# Side-chain replacements in a minibinder against a DUF6957 domain-containing protein

The target is a DUF6957 domain-containing protein, or possibly one domain of it: MSNIDVQDIIGPSAVMQGSSVELHEAIRITKERFPGQSFCVVEDWVWLDLDAPDLITEELASEGQQPVMLLVFNALYDSSSSANHHWFRSTPLVEFNDGMFFLTAYKLYVLLGPGRRKTMSLSAVVRLF

The starting design is a 63-residue minibinder: VNPRDLYGAFGMSPEEFTEELAELIDAVLYGTIKDPGERERAKRLLLEMARLWLRFAGKEEQQ

The binder's second helix lies against target Pro53 and a helical stretch from Leu122 to Arg127. Its third helix runs past target Leu55, Ile56 and Glu59 toward the loops bearing Arg89 to Pro92 and Thr104 to Lys107.

All structures and binding changes described here are computed predictions, not observations. Each round modifies the running best, initially the starting design, and is compared with it.

## 1. Ile25Lys and Glu61Val

Binder Ile25 rests against target Pro53, Leu122 and Ser123, while binder Glu61 hydrogen-bonds to target Thr91, Thr104 and Tyr109. What happens with Ile25Lys and Glu61Val together?

The modelled interaction gets much weaker, and the binder cannot be placed reliably. Putting a charge in a largely nonpolar patch and removing hydrogen bonds are both plausible costs, which this round cannot separate.

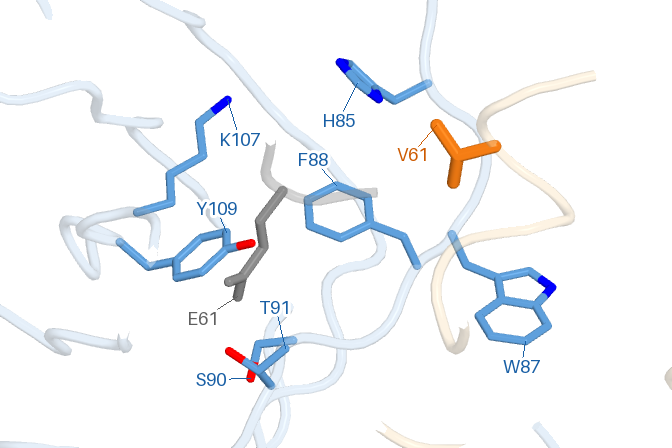
Glu61Val on the earlier design's pose near target Ser90, Thr91 and Tyr109, with the old side chain gray, the new one orange and target residues blue. Dashes in these pictures mark polar contacts in a single prediction; a bond that most other predictions lack is treated as absent in the text.

## 2. Gly58Leu

Gly58, in the binder's third helix, only grazes target Thr91 and Tyr106. How does Gly58Leu fare?

It underperforms in silico. Leucine settles against both residues, but binder Trp53 loses its backbone hydrogen bond to target Arg89, and binder Arg51 its packing against target Glu59. The added bulk may disturb how the helix sits.

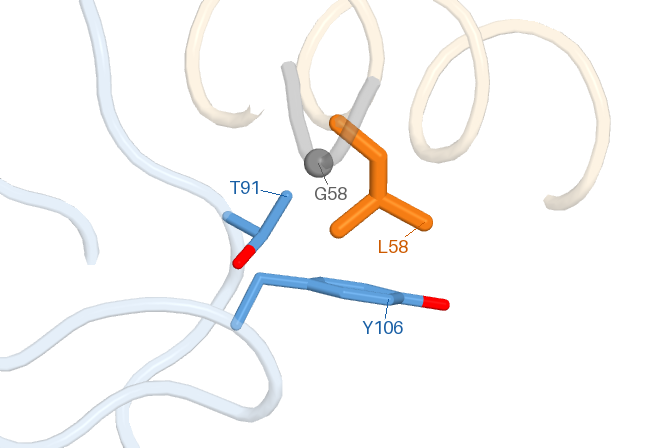
Gly58Leu beside target Thr91 and Tyr106.

## 3. Lys43Trp and Gly58Leu

In the binder's third helix, Lys43 leans on target Leu55, and Gly58 lies near target Thr91 and Tyr106. What comes of pairing Lys43Trp with Gly58Leu?

The predicted effect is strongly negative. Tryptophan keeps the Leu55 contact, while leucine now just brushes target Phe88 and Arg89. Gly58Leu is already unfavorable alone, and tryptophan seems to add to the cost in this pairing, though the contacts do not show why.

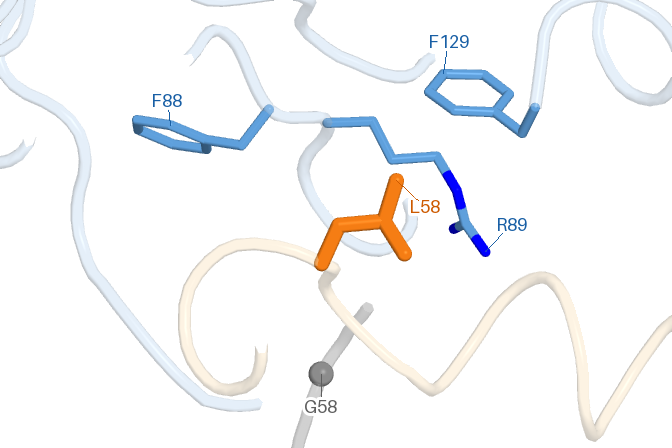
Gly58Leu near target Phe88, Arg89 and Phe129, with the old binder laid onto the new pose.

## 4. Glu61Val and Gln63Leu

Binder Glu61 hydrogen-bonds to target Thr91, Thr104 and Tyr109, and the binder's terminal Gln63 skims target His85. What do Glu61Val and Gln63Leu do?

The modelled interaction stays about as strong, although the pose shifts. Valine hardly reaches target His86, but backbone hydrogen bonds appear from binder Leu63 to target Met1 and from binder Phe56 and Gly58 to target Arg89. These may offset the loss of glutamate's bonds. The starting design remains the running best.

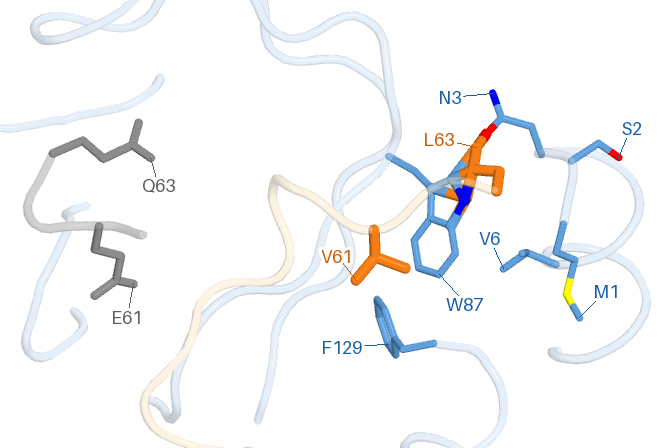
Glu61Val and Gln63Leu with target Met1, Trp87 and Phe129, the old binder overlaid on the new pose.

## 5. Thr18Gln and Gly58Ala

Thr18, in the binder's second helix, touches target Val126, and binder Gly58 makes slight contact with target Thr91 and Tyr106. What is the effect of Thr18Gln with Gly58Ala?

The modelled interaction gets stronger, and both replacements enter the running best. Glutamine still touches Val126 and hydrogen-bonds to the target backbone at Val126 and Phe129. Alanine nestles against Tyr106, and binder Glu60 gains a salt bridge to target Arg89, although binder Arg51 loses one to target Glu63. Glutamine's longer reach and alanine's preference for helices could both help, but neither is tested alone.

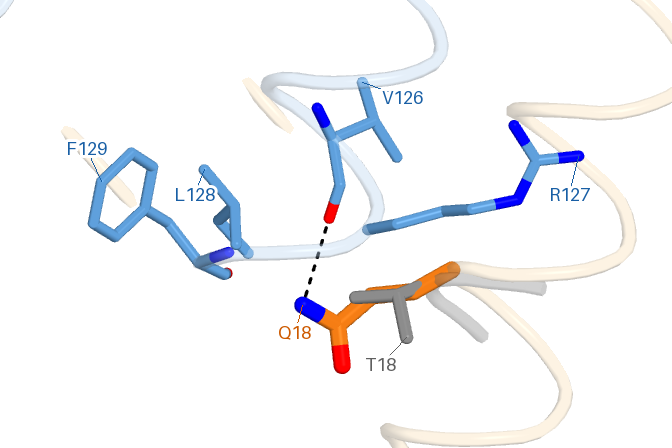
Thr18Gln beside target Val126, Arg127, Leu128 and Phe129.

## 6. Arg51Asn

Arg51, in the binder's third helix, forms a salt bridge with target Glu59. What follows from Arg51Asn?

The predicted effect is about neutral, and the replacement is not kept. The shorter, uncharged asparagine scarcely reaches Glu59. The bridge probably adds little, as is common when water competes for the charges.

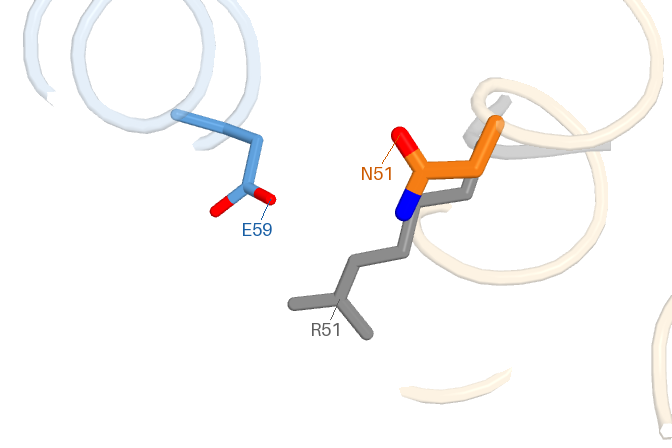
Arg51Asn opposite target Glu59.

## 7. Phe56Val

Phe56, also in the binder's third helix, lightly brushes target Arg89 and Phe129. How does Phe56Val compare?

It outperforms the running best in silico and is carried forward. Valine has no lasting target contact, but Arg4 in the binder's first helix now hydrogen-bonds to the backbone of target Phe129, despite approaching the similarly charged target Arg89. Removing the ring may make room for this arrangement.

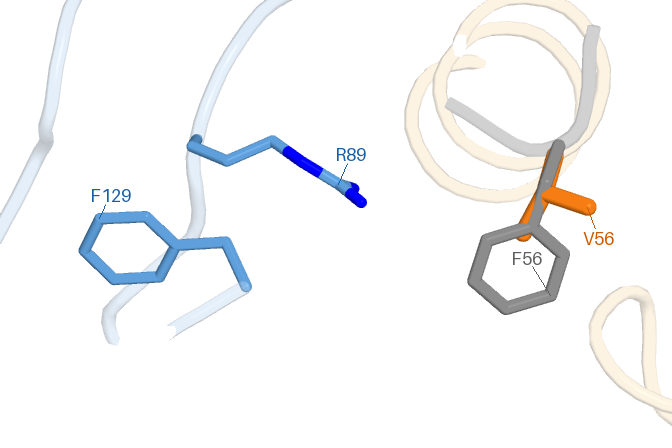
Phe56Val near target Arg89 and Phe129.

## 8. Trp53Leu

From the third helix, binder Trp53 lies against target Met69, Leu122, Val125 and Val126. What does Trp53Leu do?

The modelled interaction gets weaker. Of those partners, leucine keeps only Val126, and binder Leu46 also loses contact with target Pro53. Leucine is hydrophobic too, but apparently too small to cover the patch that the indole ring spans.

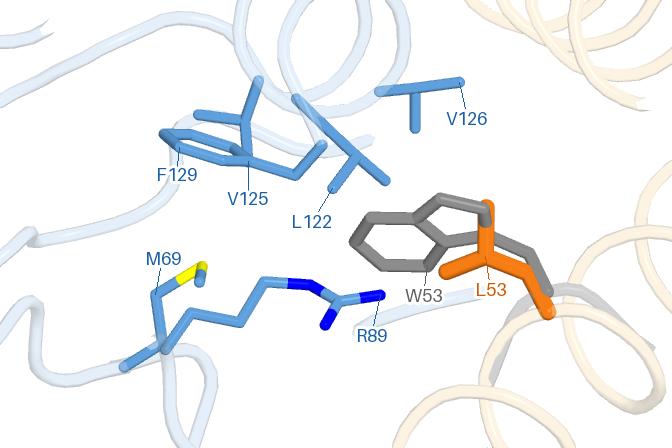
Trp53Leu with target Met69, Leu122, Val125 and Val126.

## 9. Leu21Met

Leu21, in the binder's second helix, sits against target Val126. Where does Leu21Met leave the design?

It performs about equally in silico, so leucine stays. Methionine retains the Val126 contact, with some packing gained and some lost along the binder's third helix. Either nonpolar side chain seems adequate here.

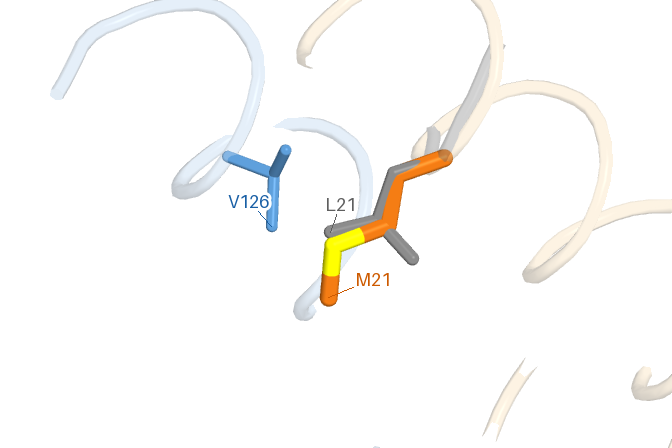
Leu21Met next to target Val126.

## 10. Ala22Glu and Leu47His

Binder Ala22, in the second helix, meets target Ser123 and Arg127, and binder Leu47, in the third, meets target Leu55 and Glu59. What results from Ala22Glu plus Leu47His?

The predicted effect is negative. Both new residues keep those neighbors, and glutamate forms a salt bridge with Arg127, but binder Glu19 and Asp26 lose theirs. The new acid may merely displace existing partners, and polar histidine may suit Leu55 less well. Either replacement could be responsible.

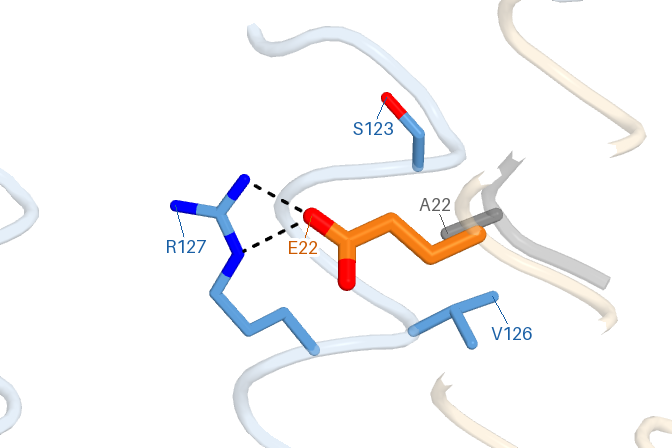
Ala22Glu beside target Ser123, Val126 and Arg127.

## 11. Leu29His and Trp53Thr

Leu29, in the binder's second helix, touches target Pro53, while binder Trp53 covers target Met69, Leu122, Val125 and Val126. How do Leu29His and Trp53Thr fare?

The pair underperforms in silico. Histidine contacts target Asp51, Ala52 and Pro53, but threonine finds no stable partner, and binder Gln18 lets go of target Val126. Given round 8, uncovering the hydrophobic patch is a likely cause, though histidine's share is unknown.

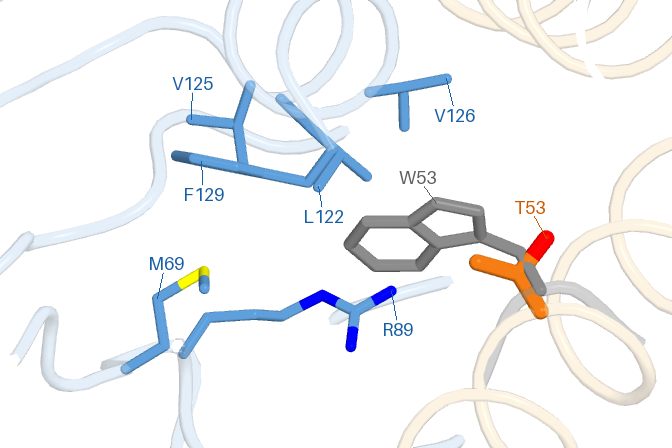
Trp53Thr with target Met69, Leu122, Val125 and Val126.

## 12. Met12Leu

Met12 sits in a binder loop without persistent target contact. What is predicted for Met12Leu?

The modelled interaction is essentially unchanged, and methionine is retained. Leucine also stays clear of the target, so this conservative replacement presumably has little influence on the interface.

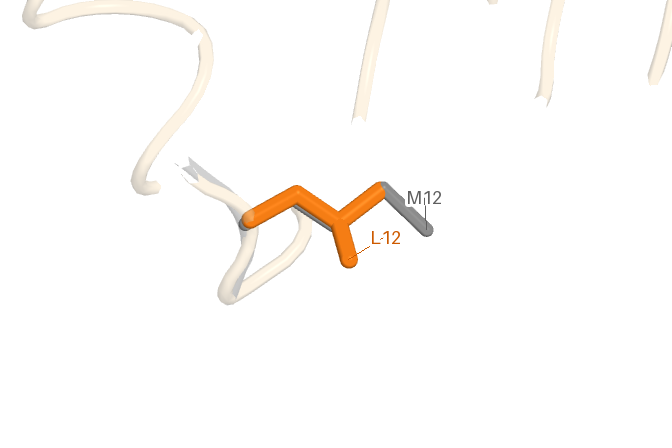
Met12Leu, with no target residue close enough to draw.

## 13. Arg51Leu and Ala58Met

Binder Arg51 pairs with target Glu59, and binder Ala58 rests on target Tyr106. What happens when Arg51Leu and Ala58Met both enter the third helix?

The modelled interaction gets far weaker, and the pose changes. Leucine lies against target Glu59 and Leu60, while methionine contacts target Arg89 and shares a backbone hydrogen bond with it. Binder Arg4 loses its bond to target Phe129. Because position 51 tolerates asparagine, bulk at 58 is the likelier cause, though it is not isolated here.

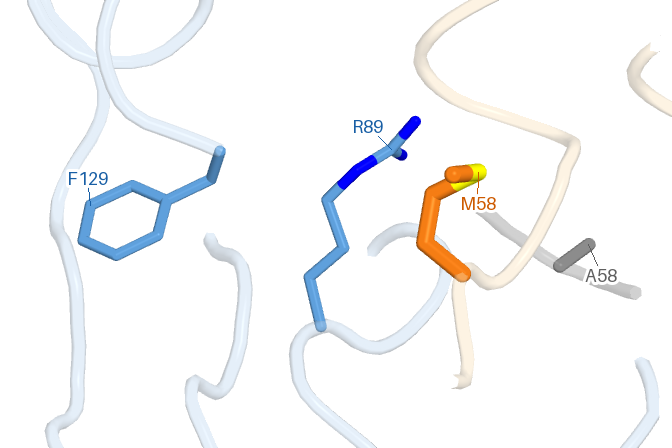
Ala58Met near target Arg89 and Phe129, with the old binder laid onto the new pose.

## 14. Glu61Lys

Late in the third helix, binder Glu61 lies against target Ser90 and Lys107 and hydrogen-bonds to target Thr91, Thr104 and Tyr109. What does Glu61Lys bring?

A large negative effect is predicted. Lysine leaves this site and only skims target His86. It cannot accept hydrogen bonds as a carboxylate does, and its positive charge is probably unwelcome beside Lys107.

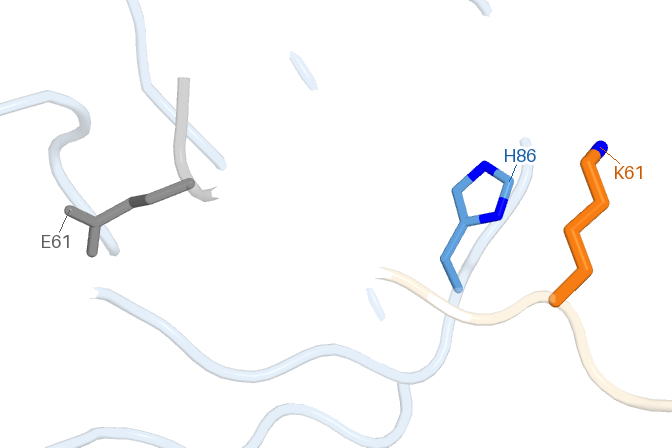
Glu61Lys near target His86, with the old binder overlaid on the new pose.

## 15. Glu19Arg

Glu19, in the binder's second helix, makes a salt bridge with target Arg127. How does the design respond to Glu19Arg?

It holds about level in silico, and the running best stands. The bridge is gone, and the new arginine has only marginal contact with Arg127. Its flexibility may let it avoid the like charge, while binder Asp26 remains available to pair with that target residue.

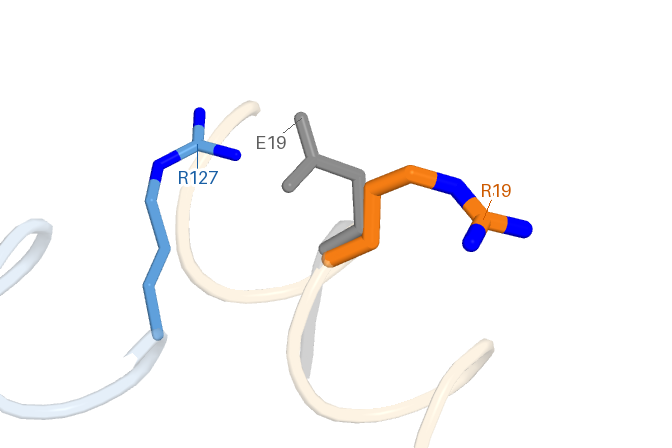
Glu19Arg opposite target Arg127.

## 16. Glu19Trp

With binder Glu19 still bridged to target Arg127 in the running best, what does Glu19Trp do?

The predicted effect is again roughly neutral, and glutamate stays. Tryptophan hardly meets Arg127, which gains a salt bridge from binder Glu23. Position 19 seems permissive, perhaps because nearby acids can serve the same partner.

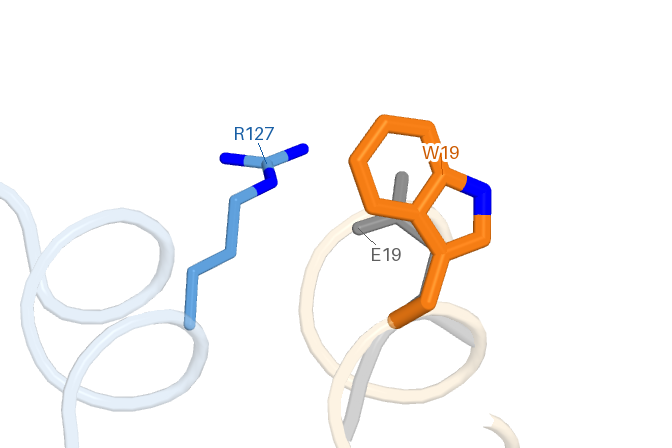
Glu19Trp opposite target Arg127.

## 17. Ala58Tyr

Binder Ala58 sits against target Tyr106. What is the outcome of Ala58Tyr?

The variant underperforms by a wide margin in silico. The binder shifts, leaving the new tyrosine in glancing contact with target Phe88 and Arg89, and binder Arg4 loses its bond to target Phe129. Together with the leucine and methionine variants, this suggests that a large side chain here unsettles the third helix's fit.

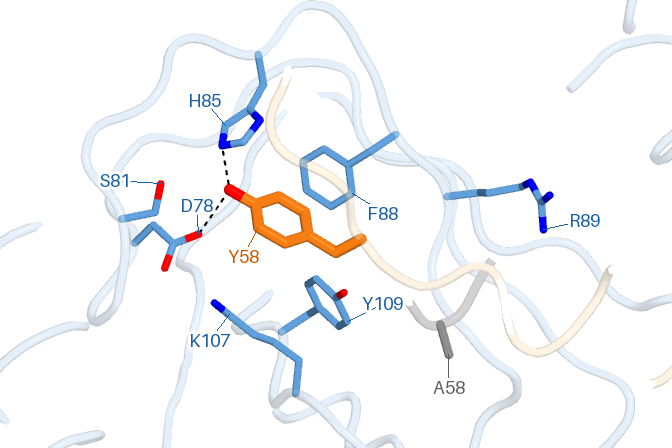
Ala58Tyr near target His85, Phe88 and Arg89, with the old binder laid onto the new pose.

## 18. Glu61Asn

Binder Glu61 hydrogen-bonds to target Thr91, Thr104 and Tyr109, next to target Lys107. How does Glu61Asn compare?

The modelled interaction gets much weaker. The pose moves, and asparagine only grazes target His86. Although polar, it probably lacks the reach and charge this site favors. Valine loses the same bonds in round 4 without a net cost, but in an earlier design and alongside Gln63Leu, where new backbone bonds may compensate.

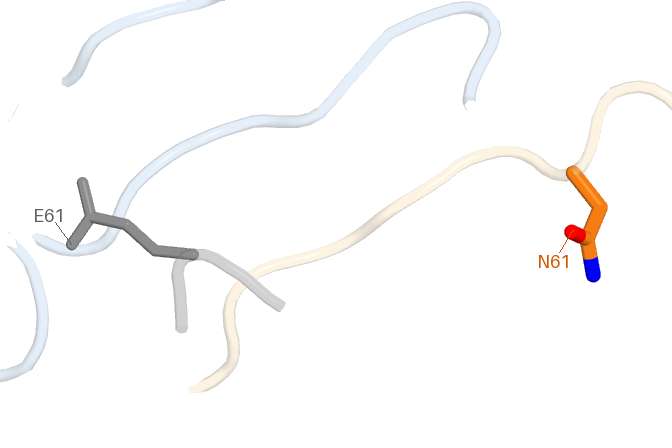
Glu61Asn with the old binder laid onto the new pose and no target residue close enough to draw.

## 19. Lys43Glu

Lys43, in the binder's third helix, leans on target Leu55. What follows from Lys43Glu?

The predicted effect is about neutral, so lysine is kept. Glutamate also rests against Leu55, suggesting that this contact uses the carbon stem of the side chain and depends little on its charge.

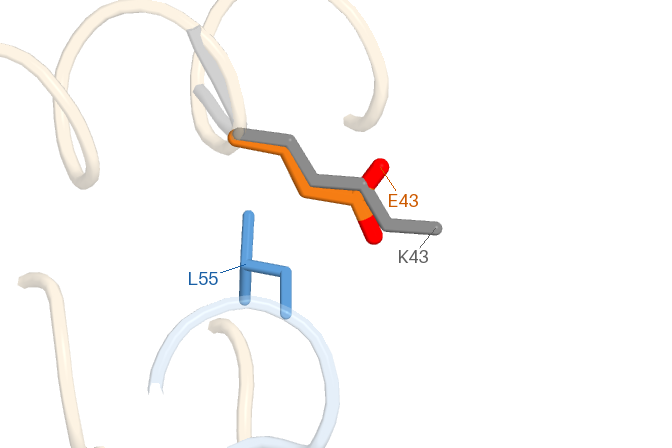
Lys43Glu beside target Leu55.

## The overall best and what this target wants

The best design carries Thr18Gln, Phe56Val and Gly58Ala, has a confidently predicted interface, and far outperforms the start in silico: VNPRDLYGAFGMSPEEFQEELAELIDAVLYGTIKDPGERERAKRLLLEMARLWLRVAAKEEQQ

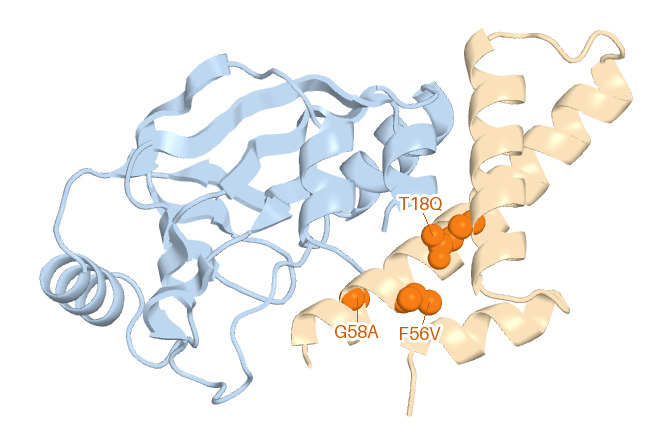
The whole final complex, with the target pale blue, the binder pale orange and side chains that differ from the start as orange spheres.

The predictions favor tryptophan at binder position 53, covering target Met69, Leu122, Val125 and Val126, and glutamate at 61, bonding to target Thr91, Thr104 and Tyr109. They prefer valine to phenylalanine at binder position 56. As a pair, they also favor glutamine at 18, reaching the target backbone, and alanine at 58, against target Tyr106.

The best design keeps binder Ile25, Leu29 and Leu47 along the target surface around Pro53 and Leu55, and binder Ala22 and Asp26 against target Ser123 and Arg127, though none of these is tested alone. Binder positions 12, 19, 21, 43 and 51 tolerate the single replacements tried, even those that remove a salt bridge.

The predictions argue against bulk at binder position 58, smaller side chains at 53, and lysine or asparagine at 61. With less certainty, because they come only in pairs, they also disfavor lysine at 25, glutamate at 22, tryptophan at 43 and histidine at 47.